# Side-chain preferences of a minibinder for a Bacillus sigma-70 region 2 protein

The target was an RNA polymerase sigma-70 region 2 domain-containing protein from Bacillus, possibly represented by a single domain. Its binding site comprised helices and a connecting loop, mixing hydrophobic residues with charged, mostly basic ones.

Target sequence: MKAIPDAFACMARYLMEDDEASAELWNKVLLAAKKNGLGNDEEAILPAAVESLRVLMRKMKSSQPAKSPAAYFYVVIDRKLKLLKVHF

The 90-residue minibinder met this site with two helices and the loop between them.

Starting sequence: SEELKKLEKEKKELLKILYKIQDKWFEDAGKEIDKKGDDFSAKNKDDGPGGKPARQLDAIQKPLTKKYKKQFDKYENKLRKVEKKIDELQ

Predicted complex (target, then binder):
Amino acid sequence: MKAIPDAFACMARYLMEDDEASAELWNKVLLAAKKNGLGNDEEAILPAAVESLRVLMRKMKSSQPAKSPAAYFYVVIDRKLKLLKVHF
Amino acid sequence: SEELKKLEKEKKELLKILYKIQDKWFEDAGKEIDKKGDDFSAKNKDDGPGGKPARQLDAIQKPLTKKYKKQFDKYENKLRKVEKKIDELQ
Repeated sequence: MKAIPDAFACMARYLMEDDEASAELWNKVLLAAKKNGLGNDEEAILPAAVESLRVLMRKMKSSQPAKSPAAYFYVVIDRKLKLLKVHF
Repeated sequence: SEELKKLEKEKKELLKILYKIQDKWFEDAGKEIDKKGDDFSAKNKDDGPGGKPARQLDAIQKPLTKKYKKQFDKYENKLRKVEKKIDELQ
């Protein structure tokens, strides 16, 4: 299995405080990338994944934190990769 | 060139608009996910590729895609045209 990119892993661990939860977020990135036809193009995927972590972090610090962070994260990364596919 | 600078500025403005619409999308999606919280709070034990939680999340997105379709189409089409012109200058 491919290692989680360091930039993503460090930020995800900070946010989730749990290695298993952090790996779950990366699995959501891989799922969304496959769905959107990006495969293993890490250079295209990683910026969107990091930005999606920032969206999740802002949501978790908001007045209405997500009750299911991984579910929210999936919708965010899936949508950002769809936009990337159209505009790259 | 001056034309390239103008087009890059227009691209930035279009992206701002698209991101604002996307933020509204995320806000709506968050509400729908939270309403179905029990469906997702079981730690997604089936969440491999193509698993049940992913399919349920895709179903939440479908009405939101329809709700925002005209707004996204309008600005995505404008952005694509600007990007094509930028590519033609490079």

None of these binders was made or assayed; all structures and binding outcomes were computed. Each mutant was compared with the baseline, the best design at that point.

## 1. D34->N

Scored against the starting design, D34->N was predicted to bind better. In the binder's first helix, D34 had hydrogen-bonded to the backbone of target K67. Asparagine kept that bond, added another to the backbone of target P65 and contacted target A66, plausibly because its amide can donate hydrogen bonds as well as accept them. The edit was retained.

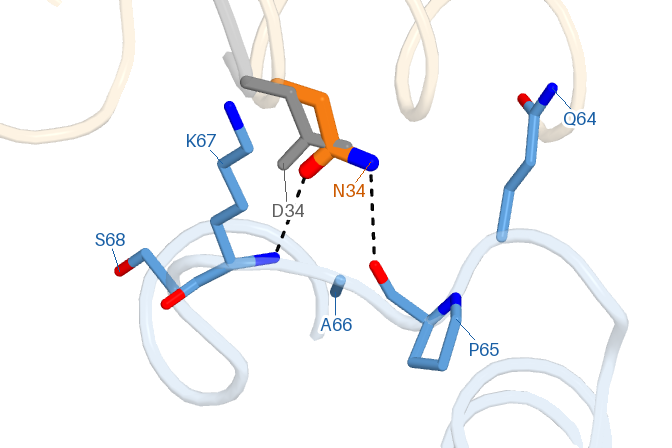
D34->N beside target P65, A66 and K67, with the old side chain gray, the new one orange and target residues blue. These views use one predicted model apiece and draw its polar contacts as dashes; only those that persist from model to model count as bonds in the text.

## 2. D38->V

Benchmarked against the baseline, D38->V ranked higher for predicted binding. Aspartate at this binder loop position had made no lasting target contact. Valine rested against target A71, and its backbone hydrogen-bonded to target S68. Nearby, binder F40 gained contacts with target K28 and A70, suggesting that a small hydrophobic residue helped seat the loop. V38 was carried forward.

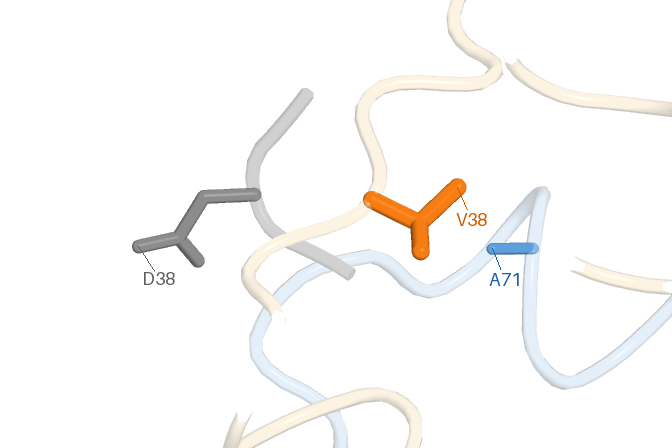
D38->V near target A71, with the old binder superimposed on the new pose.

## 3. N34->Q

The prediction for N34->Q was essentially unchanged binding. Glutamine still touched target K67 but lost the hydrogen bonds to the target backbone, perhaps because its amide reached too far. The contacts did not explain why this cost so little. N34 stayed.

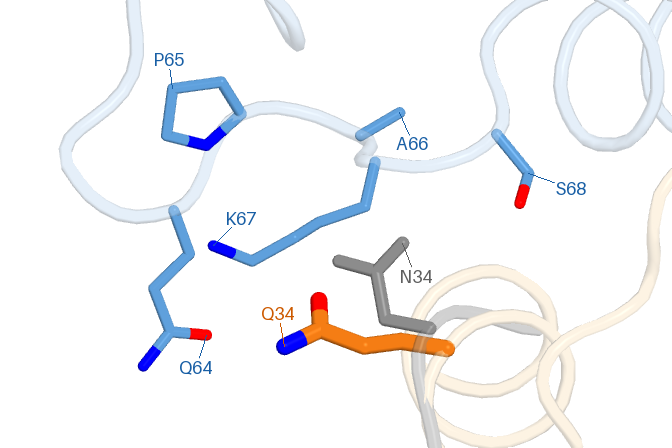
N34->Q beside target residues Q64 to S68.

## 4. N34->E/F40->Y

The binder bearing N34->E/F40->Y was predicted to underperform the baseline by a wide margin. It could not be placed reliably on the target, leaving its contacts unknown. Glutamate removed the donor group of binder N34, while tyrosine added a hydroxyl to a loop ring that had lain against target K28, L31, A70, A71 and Y74. Either could have been responsible, and neither was kept.

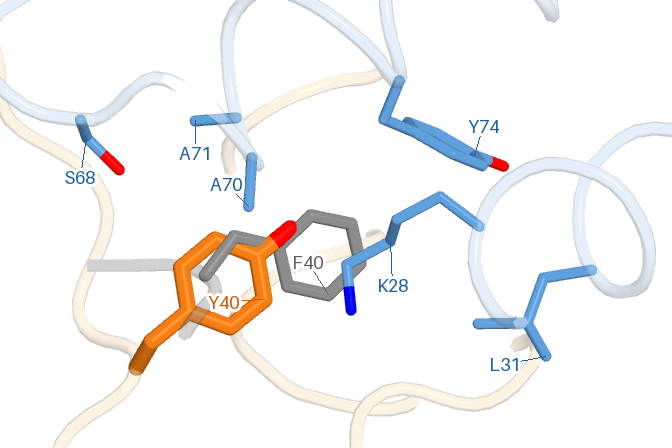
F40->Y among target K28, L31, A70, A71 and Y74.

## 5. D47->W

The modelled binding of D47->W was judged worse than the baseline's. In the binder loop, D47 had formed a salt bridge with target K28. Tryptophan instead lay across target N27, K28 and L31, where its rigid bulk may have been awkward to accommodate. The edit was dropped.

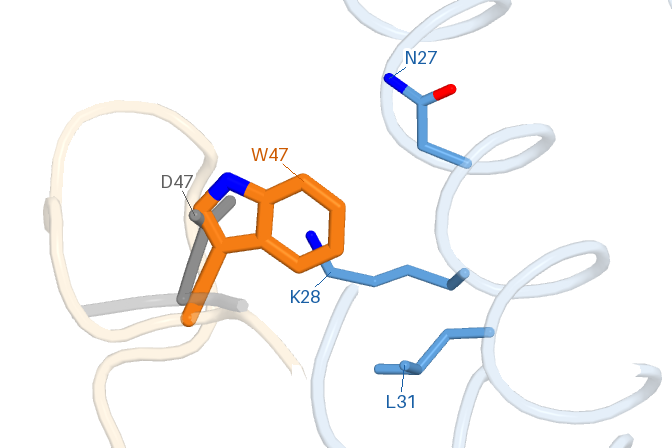
D47->W beside target N27, K28 and L31.

## 6. F40->I

Set against the baseline, F40->I ranked lower for predicted binding. Isoleucine preserved most of the ring's contacts but no longer reached target L31, and binder V38 lost contact with target A71. A shorter, branched side chain probably filled this space less well. The baseline was unchanged.

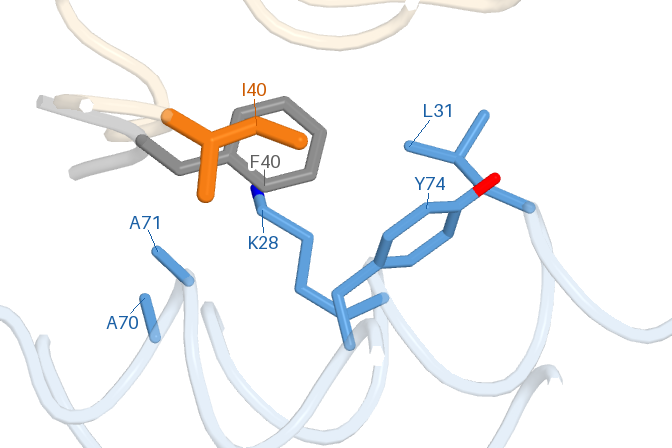
F40->I among target K28, L31, A70, A71 and Y74.

## 7. L57->R/L79->R

For L57->R/L79->R, predicted binding was sharply down, and no dependable arrangement of the complex emerged. In the binder's second helix, L57 had covered target A71, Y74 and V75, whereas L79 had only grazed target H87. Putting a charge on that hydrophobic patch seemed the likelier problem, although the edits were not separated. Both were discarded.

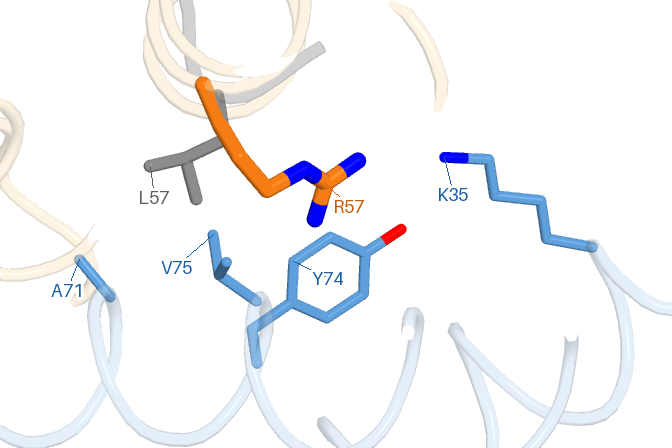
L57->R near target K35, A71, Y74 and V75, with the mutant superimposed on the earlier pose.

## 8. F40->Y/D87->K

The binder bearing F40->Y/D87->K outperformed the baseline in the predictions. Tyrosine kept contact with target K28, A70 and A71, although the binder loop lost backbone hydrogen bonds to target E24, K28 and S68. In the second helix, K87 brushed target F88 where aspartate had made no stable contact, and binder R80 gained contact with target V86.

These contacts did not readily explain the gain, and neither edit could be credited alone. The acceptance of tyrosine here did suggest that glutamate had been the liability in mutant 4. Both edits entered the baseline.

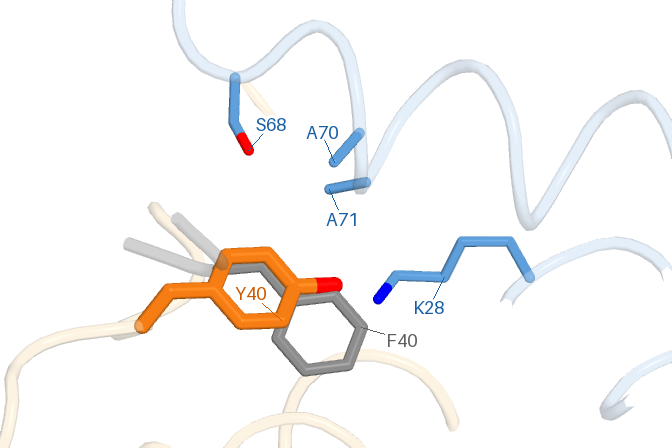
F40->Y near target K28, S68, A70 and A71, with the old binder superimposed on the new pose.

## 9. R80->L

Scored against this new baseline, R80->L was judged equivalent in predicted binding. Leucine in the binder's second helix contacted target V86 as arginine had, suggesting that a hydrocarbon chain sufficed with or without the charge. Binder R80 was retained.

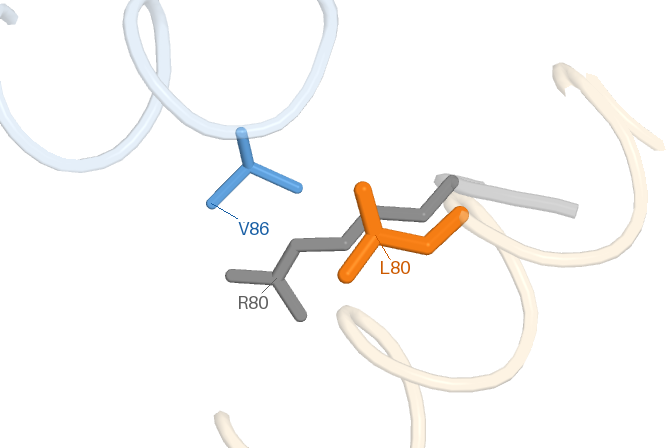
R80->L beside target V86.

## 10. D47->M

D47->M ranked about level with the baseline for computed binding. Methionine gave up the salt bridge and only skimmed target K28. Gains elsewhere, including a restored hydrogen bond between the backbone of binder V38 and target S68, may have compensated. The edit was not adopted.

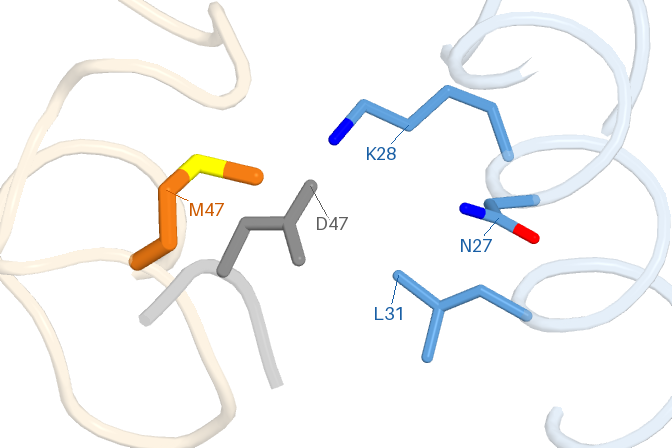
D47->M near target N27, K28 and L31.

## 11. Q22->F

The prediction for Q22->F was a steep fall in binding. In the binder's first helix, Q22 had rested against target R79. Phenylalanine also reached target L83, but binder L18 and Y19 lost their contacts with that residue, and binder Q61 lost its hydrogen bond to target D78. The ring appeared to displace its neighbours, and Q22 was kept.

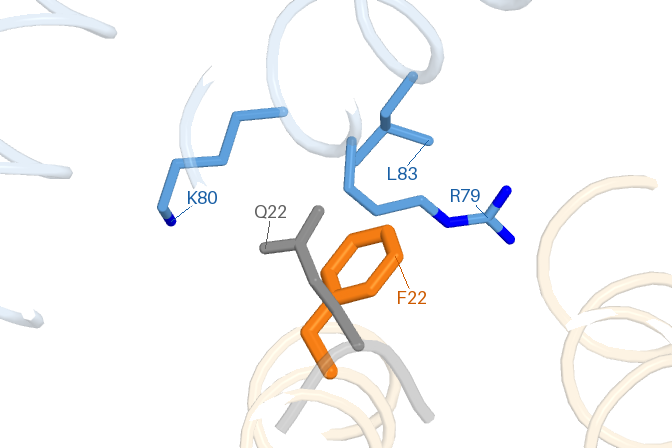
Q22->F beside target R79, K80 and L83.

## 12. Q22->T/Y40->L

The binder carrying Q22->T/Y40->L fell far short of the baseline in predicted binding. The shorter threonine lost target R79 and scarcely reached target L83, from which binder L18 and Y19 again withdrew. Leucine preserved the loop's contacts and added target Y74. This pattern cast more suspicion on threonine, although losing the aromatic ring may also have mattered. Neither edit was retained.

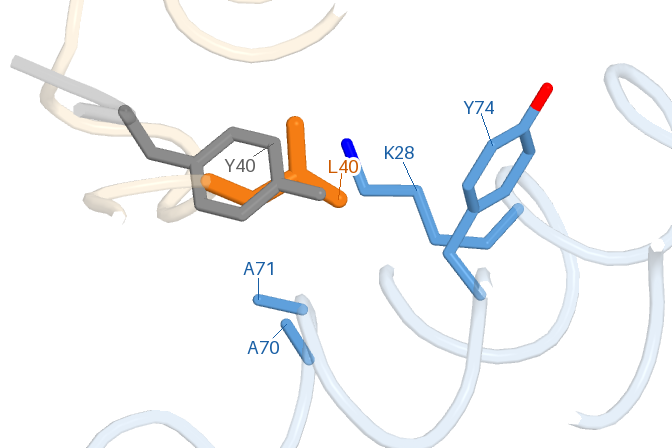
Y40->L near target K28, A70, A71 and Y74, with the old binder superimposed on the new pose.

## 13. W25->L/L57->I

The modelled binding of W25->L/L57->I was judged far worse than the baseline's. Binder W25 had lain against target R79, whereas leucine made only glancing contact with target V75 and R79. On the other binder helix, I57 kept target A71 but lost target Y74. The binder shifted and shed further hydrophobic contacts, suggesting that one or both original side chains helped position it. Both edits were rejected.

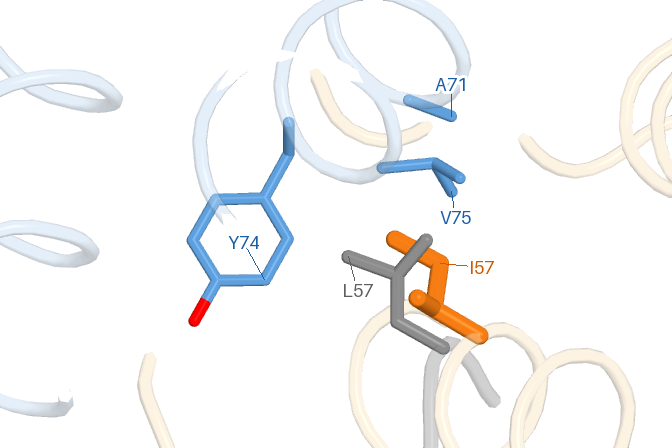
L57->I beside target A71, Y74 and V75.

## 14. V38->K

Benchmarked against the baseline, V38->K ranked far lower for predicted binding. Lysine lost valine's contact with target A71 and found no lasting partner, while binder Y40 and D47 both disengaged from target K28. Like the original aspartate, this charged residue seemed less able than valine to seat the loop. V38 remained.

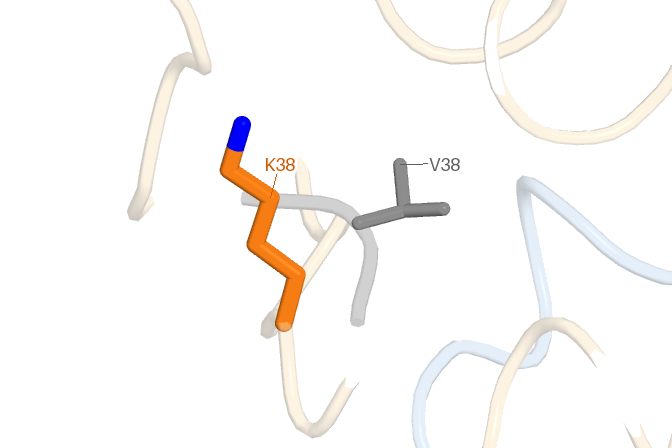
V38->K, with the old binder superimposed on the new pose and no target residue near enough to draw.

## 15. D47->L

For D47->L, predicted binding was flat. Leucine, like methionine, traded the salt bridge for a faint contact with target K28, while binder N34, V38 and Y40 gained contacts. The bridge thus appeared dispensable, and the tryptophan penalty more likely reflected size or shape. D47 stayed in the baseline.

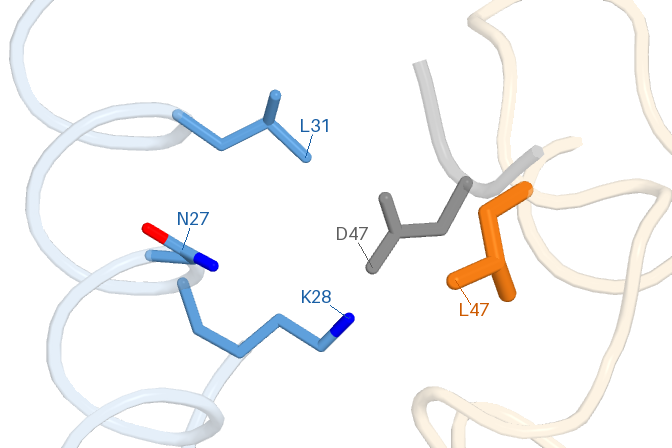
D47->L near target N27, K28 and L31.

## 16. T65->D

The binder bearing T65->D was predicted to outperform the baseline. Threonine in the binder's second helix had made no persistent target contact, whereas aspartate formed salt bridges with target R79 and K82. Pairing with these basic residues probably outweighed the contacts lost by binder L57 and L79 with target Y74 and V86, respectively. The edit was retained.

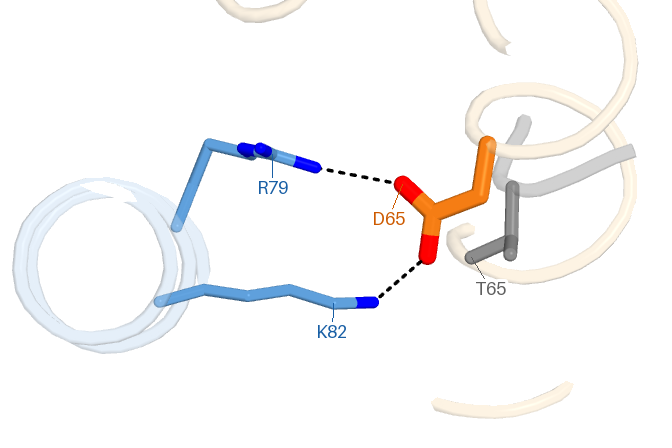
T65->D beside target R79 and K82.

## The final design and the target's preferences

The best design, mutant 16, carried D34->N/D38->V/F40->Y/T65->D/D87->K. It was predicted to bind far better than the start, with a confidently modelled interface.

Final sequence: SEELKKLEKEKKELLKILYKIQDKWFEDAGKEINKKGVDYSAKNKDDGPGGKPARQLDAIQKPLDKKYKKQFDKYENKLRKVEKKIKELQ

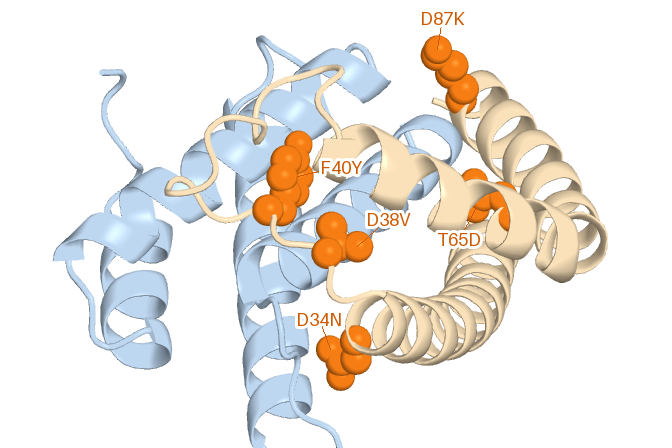
The final complex, with the target pale blue, the binder pale orange and side chains differing from the start as orange spheres.

The predictions favored a hydrophobic core in which binder W25, F26, I33 and L57 covered the target helix from A71 to K80. In the binder loop, they favored a small hydrophobic residue at position 38 against target A71 and an aromatic ring at 40. The preferred polar residues were an amide at binder position 34 beside the target loop, glutamine at 22 against target R79, and aspartate at 65 to pair with target R79 and K82. Binder Y40 and K87 were supported only as a pair.

Binder position 47 accepted aspartate, methionine or leucine, and position 80 arginine or leucine. The predictions disfavored phenylalanine at binder position 22, charge at 38, isoleucine at 40 and tryptophan at 47. With less certainty, because the edits came in pairs, they also argued against shrinking binder Q22 or W25, placing glutamate at 34, or replacing L57 with arginine or isoleucine.